# Fitting a helical minibinder to a Bacteroidota LpxR family protein

A phenylalanine on one strand of the target, a lipid A deacylase LpxR family protein from Bacteroidota, lay among several side chains of the starting 90-residue minibinder. Nothing here was measured: the structures were predicted, and every statement about binding was inferred from them.

Target sequence: MKGKLLFLTFSVMLFFITKAYSQIPVEIFGGYNRATIDVIFFKFFKQYRKEENGKPQRWLFFNRNRAGVDYMMNSSNHLPQFGFTEAISYNHEQMKGFAPVIVAQVLNQGVFPKAGIQYAHIGANATIFTWLVCETMREADVDYFLLLRYTPNITEKVKLFTQVESINSFPIGNSNQYNLAQRIRLGIQYHGFQLGAGFDLARNKNPLVTKSLNIGGFIRHEF

Starting binder: MEELIKLFEKENEEAKKEVESMDPASKEIMNLFLIRMQNMLDKIKEQFSKMPDTEENEIEKIIQLIVFIRNFMFMYNLFKKLIKIAKELQ

Computed backbone of the complex, before any changes:
């Protein structure tokens, strides 16, 4: 009975989080070596009528869902690759953009709960979202995530769309292993659509070094 | 925790039924998605079986399963929407 009540409570909370989203940006990227579908968004939780009382909204939800498929028949066995990452951070004004964060990551290889420190600045033309987190269930593995987006106006209706996503993982207590990934998007924005060129670079050491590069075009739209 | 696994199995069975009624191309794509989701759940169960039985670990397992199930449902519906859009553009 207690487990059923706890399960119901968590399910209701996550269900409300899902319903709080209005527009969800989706990117489709077709590159030379693989295609990906990406969803990355941020949302502050709202409490019923709290803004009328002057109480700040301090809980920030972050979601990043990624699906990818390699065109070649090698290690993927034609199955798509998925990654689900969700984070909740507590943002107090006195911390000036810094916040404690907990992260839940579900990959093809399993689950990776993490905790650490986040910094966020979400402006009209610029976004900085970054964290430094450690795994909480295994030997230490430090992750550094950085998202930079810069969208200055070119004209009244057209913006430049530039984005860098950097995803880096460093095992501390175990070998010289690492996973580094950089995803660059350069294009234009018109009426909620973004399109242009993309560059995905990766370097992984496990224990041998592998490198990859995927160059192509992307289209992004809020649904 | 076993109730969350039953919830996934229910949602997965409903998804399999819906996919069977799709055209052959859509069915192939959606079946690959469903196969991958099952493989991910199997890996999650394997990982959980290695964790000590503590209250803190049980809470963590529950949170991770909720994250997995919710994003499974989200991505399933997103792919259906993208397939619908792709058919309208043909």
């Amino acid at each position: 009975m207690k487990g059923k009540l706890l399960f119901l409570t968590f399910s209701v909370m996550l269900f409300f989080i899902t319903k709080a989203y209005s527009q969800i940006p989706v990117e489709i990227f077709g590159g030379y070596n693989r295609a990906t579908i990406d969803v990355i968004f941020f949302k502050f939780f709202k409490q019923y009528r709290k803004e009328e009382n002057g109480k700040p909204q301090r809980w920030l939800f972050f979601n990043r869902n990624r699906a990818g498929v390699d065109y070649m028949m090698n290690s993927s066995n034609h199955l798509p690759q998925f990654g689900f990452t969700e984070a909740i951070s507590y943002n107090h004004e006195q911390m000036k953009g810094f916040a404690p964060v907990i992260v839940a990551q579900v990959l093809n290889q399993g689950v990776f709960p993490k905790a650490g420190i986040q910094y966020a600045h979400i402006g009209a033309n610029a976004t900085i979202f970054t964290w430094l987190v450690c795994e909480t269930m295994r030997e230490a593995d430090v992750d550094y995530f950085l998202l930079l987006r810069y969208t200055p106006n070119i004209t009244e209706k057209v913006k430049l769309f530039t984005q860098v996503e950097s995803i880096n993982s460093f095992p501390i207590g175990n070998s010289n292993q690492y996973n580094l990934a950089q995803r660059i998007r350069l294009g234009i924005q018109y009426h909620g659509f973004q399109l242009g060129a993309g560059f995905d670079l990766a370097r992984n050491k496990n224990p041998l070094v592998t490198k990859s590069l995927n160059i192509g075009g992307f289209i992004r739209h809020e649904f | 925790m076993e109730e969350l696994i039953k919830l996934f199995e229910k949602e997965n069975e409903e998804a399999k039924k819906e996919v069977e009624s799709m055209d052959p191309a859509s069915k192939e794509i959606m079946n690959l998605f469903l196969i991958r989701m099952q493989n991910m759940l199997d890996k999650i169960k394997e990982q959980f079986s290695k964790m000590p039985d503590t209250e803190e670990n049980e809470i963590e397992k529950i949170i991770q399963l909720i994250v997995f199930i919710r994003n499974f449902m989200f991505m399933y519906n997103l792919f259906k929407k993208l397939i619908k859009i792709a058919k309208e553009l043909q």

That phenylalanine, target F82, touched binder helices 2 and 3. Each variant was built on the best design so far, called the reference, and compared with it. All mutations were in the binder.

## Variant 1

The affinity of the L32→W, M40→G variant was predicted to fall far below the reference. In helix 2, L32 had touched target P80, while M40 lay against target F82, V106, L107 and N108. No reliable complex emerged. Glycine removes that packing and tends to destabilize helices, though the bulky tryptophan may also have interfered.

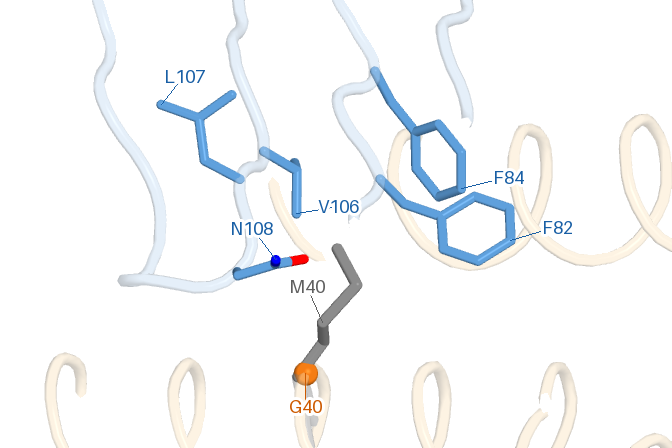
M40→G, laid onto the earlier pose near target F82, V106 and L107, with the old side chain gray, the new orange and target residues blue. Only one of the repeated predictions is pictured each time, with dashes for its possible hydrogen bonds; the discussion ignores those that don't recur across predictions.

## Variant 2

For L32→I, E60→N and L82→N, the predicted outcome was a large loss of affinity. Binder L32 and E60 had rested on target P80 and P113, and binder L82 had grazed target I28 and I37. The new placement was uncertain, but asparagine is a poor helix former and an unlikely partner for such nonpolar surfaces.

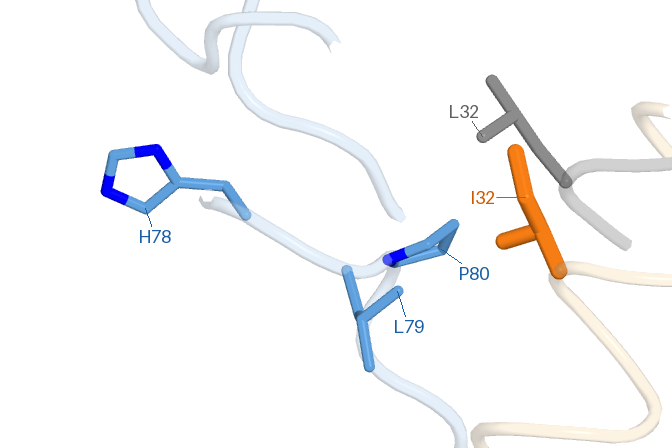
L32→I beside target H78, L79 and P80.

## Variant 3

After L7→Y, F48→W and V67→A, computed affinity was sharply reduced. The first two positions had only brushed the target, whereas V67 in helix 3 had packed against target E86 and A104. Lost packing or crowding by the larger rings could be responsible; without a dependable pose, the cause stayed open.

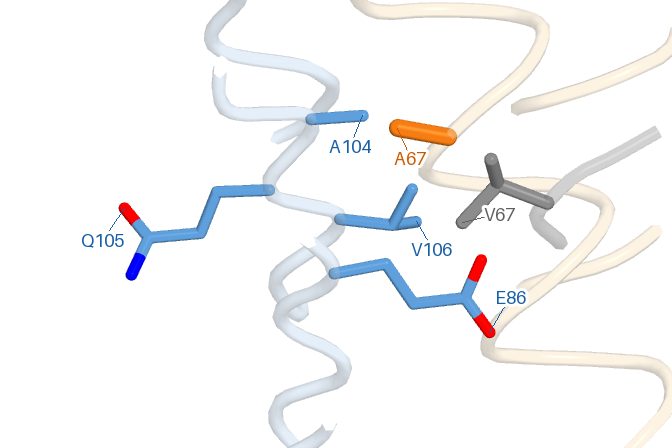
V67→A, laid onto the earlier pose near target E86, A104 and V106.

## Variant 4

The K43→A, F79→L variant probably sank far below the reference in predicted affinity. Binder K43 had lain against target Q109, and binder F79 against target I37 and F82. Both replacements were shorter and may have left gaps, although the variant could not be placed with confidence.

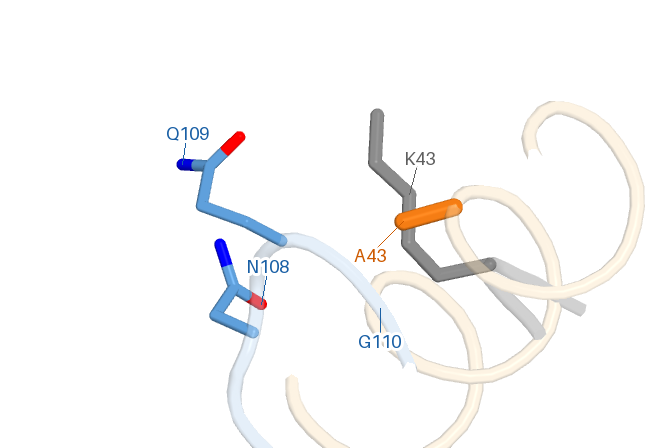
K43→A beside target N108, Q109 and G110.

## Variant 5

R70→Y, M75→Y and K81→R, all in helix 3, brought a large predicted loss. R70 had formed a salt bridge with target E86, M75 had touched target N65, F82 and F84, and K81 had met target F223. Tyrosine cannot supply the charge for that bridge, a possible cause, but no trustworthy pose was available to separate the mutations.

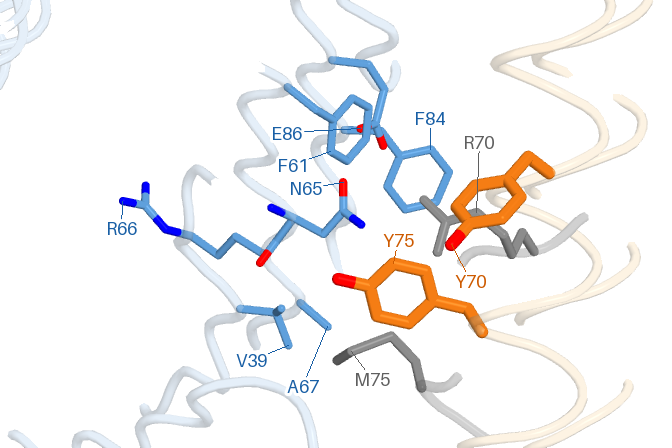
M75→Y and R70→Y near target N65, F82, F84 and E86.

## Variant 6

Predicted affinity after N39→M and E60→L was greatly improved, and this variant became the reference. Binder N39 had scarcely reached target L79; methionine packed against it, while binder I35 lost that contact. L60 touched target P113, as the glutamate had. Both mutations set nonpolar side chains against nonpolar partners, which plausibly explained their joint benefit.

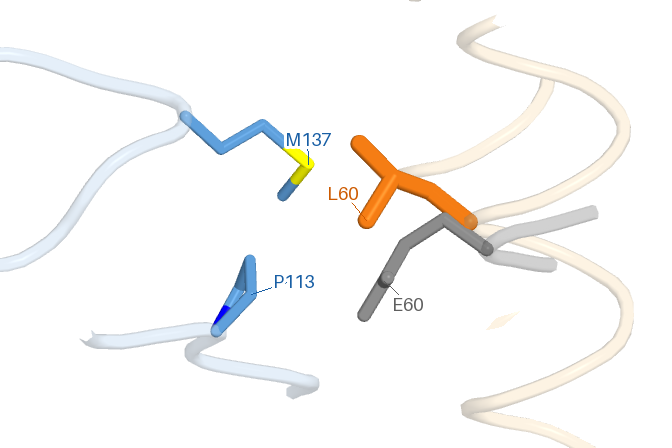
E60→L near target P113 and M137.

## Variant 7

With F68→D and F79→M, modelled affinity dropped far below the reference. These helix 3 rings had covered target F84 and V106, and target I37 and F82, respectively. No convincing complex formed. Burying aspartate against a hydrophobic surface is costly, and losing the second ring may have added to the penalty.

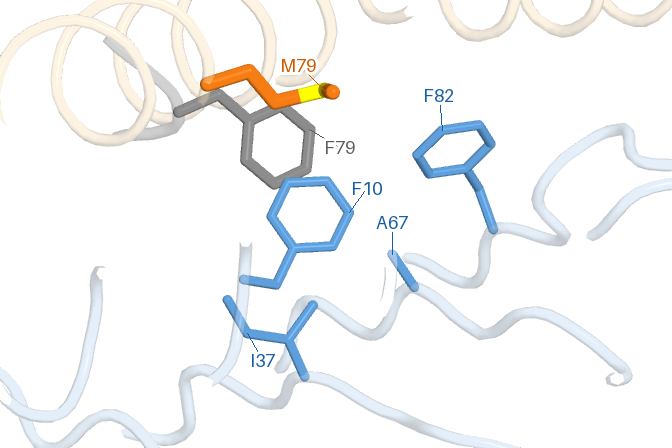
F79→M near target I37, A67 and F82.

## Variant 8

For M37→I, Q47→R and L89→D, the prediction was a large loss. Binder I37 kept target F82 but lost F84. Binder R47 retained the hydrogen bond to the target V111 backbone and added a salt bridge with target E135. Position 89 had no lasting contact either way. The new bridge did not rescue the combination, perhaps because packing at position 37 had thinned.

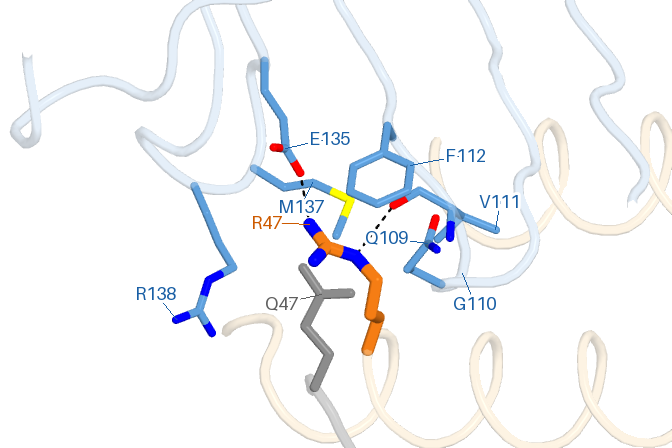
Q47→R near target V111, F112 and E135.

## Variant 9

After F33→M, I63→T and Q64→F, computed affinity improved, giving a new reference. In helix 3, Q64 had touched only target A104 and V111; phenylalanine also reached Q105, V106, F112 and P113. Binder M33 stayed on target F82, and T63 grazed target F10. The ring's wider coverage of a mostly nonpolar patch was the likeliest explanation, although it was not tested alone.

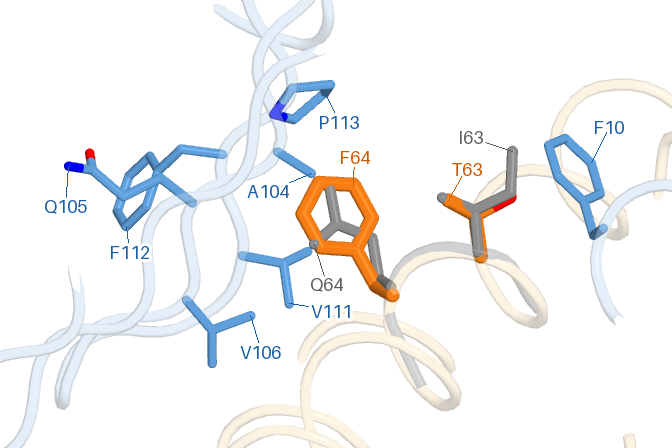
Q64→F and I63→T near target F10, A104, V111 and P113, with the old binder laid onto the new pose.

## Variant 10

The I29→V, I44→L, F79→M variant was expected to bind far more weakly than the reference, and its pose shifted. Binder V29 added target V69 and P80 to its M73 contact, but L44 nearly lost target V111. Binder M79 kept target F82 while giving up I37 and A67. Looser packing on both helices may have outweighed the additions.

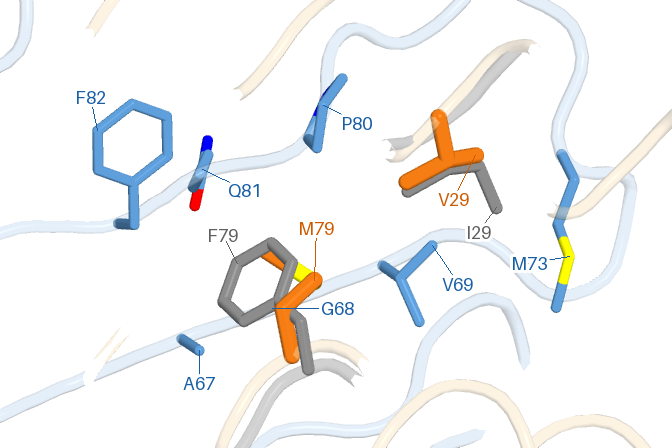
F79→M and I29→V near target A67, V69, M73 and F82, with the old binder laid onto the new pose.

## Variant 11

V67→I and Y76→F produced essentially no predicted change, so the reference was kept. Isoleucine touched target E86 as valine had, and neither ring at binder position 76 held a lasting contact. Binder F64 lost target Q105, but these conservative mutations seemed tolerated.

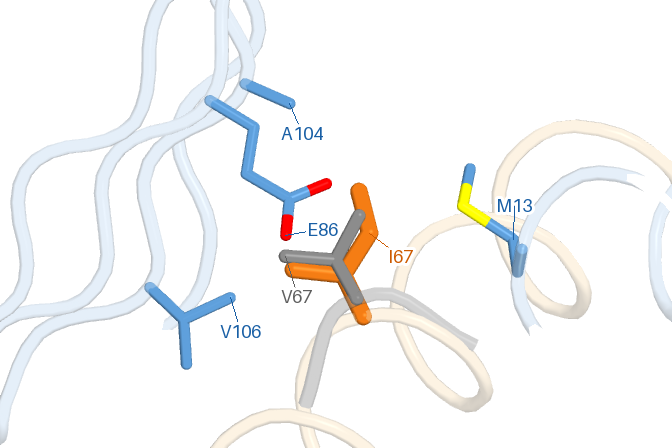
V67→I near target E86, A104 and V106.

## Variant 12

After M33→F, L60→E and F64→Q, modelled affinity was heavily reduced. These mutations restored three starting residues, at positions facing target F82, P113 and the patch around V111, respectively. No reliable pose remained. The result supported nonpolar side chains at binder positions 60 and 64 without apportioning the effect.

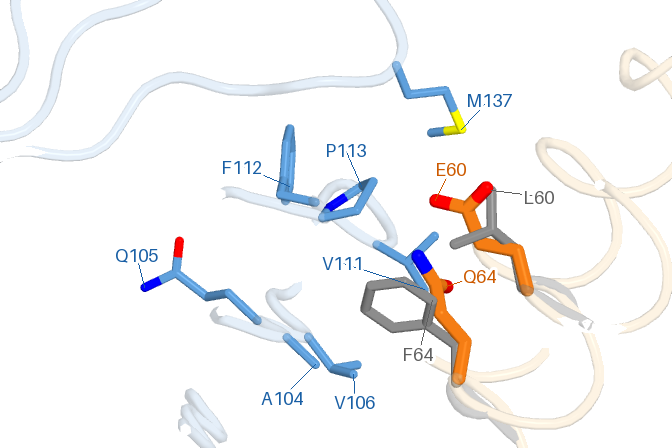
F64→Q and L60→E, laid onto the earlier pose near target V106, V111 and P113.

## Variant 13

The R36→Q, M40→K, Q47→I variant fell far below the reference in predicted affinity. In helix 2, Q36 and K40 both hydrogen-bonded to target N108, and K40 also to the backbones of target F82 and L107. However, Q36 lost target L79, and I47 lost the hydrogen bond to the target V111 backbone. The added bonds may not have repaid those losses and the cost of burying lysine's charge.

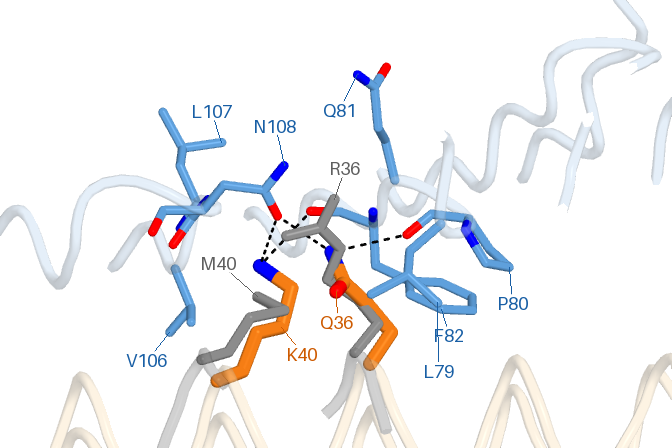
R36→Q and M40→K near target P80, F82, L107 and N108.

## Variant 14

For I62→A, F64→Y and F79→M, the predicted outcome was a loss of affinity. Binder Y64 kept most of the ring's packing and hydrogen-bonded to the backbones of target V103 and F112. Binder M79 retained only target I37, and position 62 had no steady contact before or after. Weakened packing at position 79 was again a suspect, leaving the tyrosine's own effect unresolved.

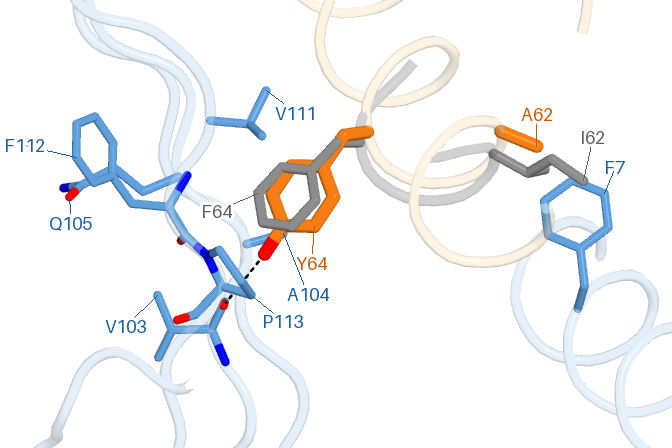
F64→Y and I62→A near target F7, V103, V111 and F112.

## Variant 15

Computed affinity after L4→Y, V67→P and F79→M was greatly reduced. Binder position 4 stayed clear of the target, P67 only grazed target E86, and M79 lost target A67 and F82 while barely reaching I37. Proline lacks the backbone NH that a helix needs, so distortion of helix 3 may have compounded the missing ring.

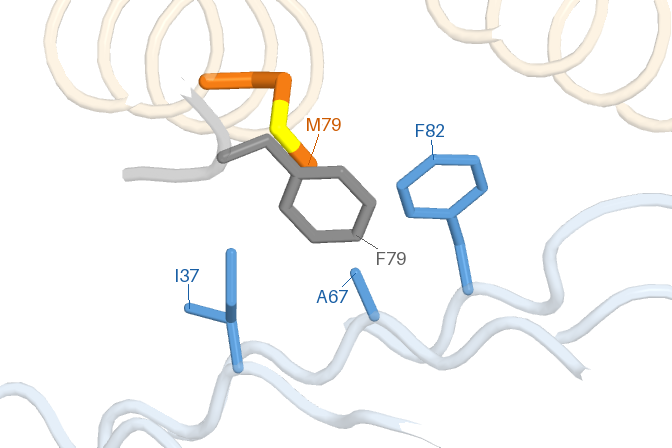
F79→M beside target I37, A67 and F82.

## Variant 16

The K6→E, L41→F, M75→Y variant rose above the reference in predicted affinity and replaced it. Binder Y75 kept methionine's contacts with target N65, R66, A67, F82 and F84, added I37, and hydrogen-bonded to the backbones of I37 and N65. The other two positions made no steady target contact, so tyrosine was the probable contributor, though indirect effects remained possible. Its presence in variant 5 suggested that the loss there arose from its companions or the earlier background.

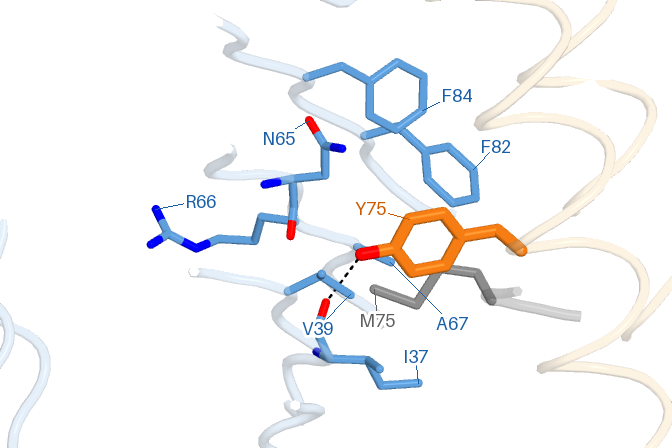
M75→Y among target I37, N65, A67, F82 and F84.

## What the predictions favor

Variant 16 was the best overall, with a confidently modelled interface and far higher predicted affinity than the start. It carried K6→E, F33→M, N39→M, L41→F, E60→L, I63→T, Q64→F and M75→Y.

Final binder: MEELIELFEKENEEAKKEVESMDPASKEIMNLMLIRMQMMFDKIKEQFSKMPDTEENEILKITFLIVFIRNFMFYYNLFKKLIKIAKELQ

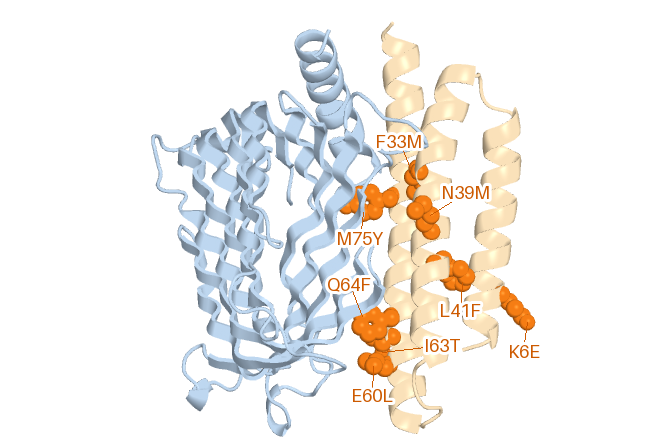
The final complex, with the target pale blue, the binder pale orange and side chains differing from the start as orange spheres.

The predictions favored broad nonpolar packing from two helices. On binder helix 2, methionines at 33, 37 and 40 surrounded target F82, and M39 met target L79. On helix 3, leucine was favored at 60, phenylalanine at 64 over the target V106 and V111 patch, tyrosine at 75 for packing and backbone hydrogen bonds, and phenylalanine at 79 against target I37, A67 and F82. Binder R36 and Q47 bonded to the target backbone, while R70 and N71 paired with target E86.

The models disfavored combinations that put charge at binder positions 40 or 68, introduced glycine or proline into the contact helices, or replaced F79 with a smaller residue. Extra polar bonds did not rescue variants that gave up packing. Because mutations always came in groups, each single-position preference remained an inference.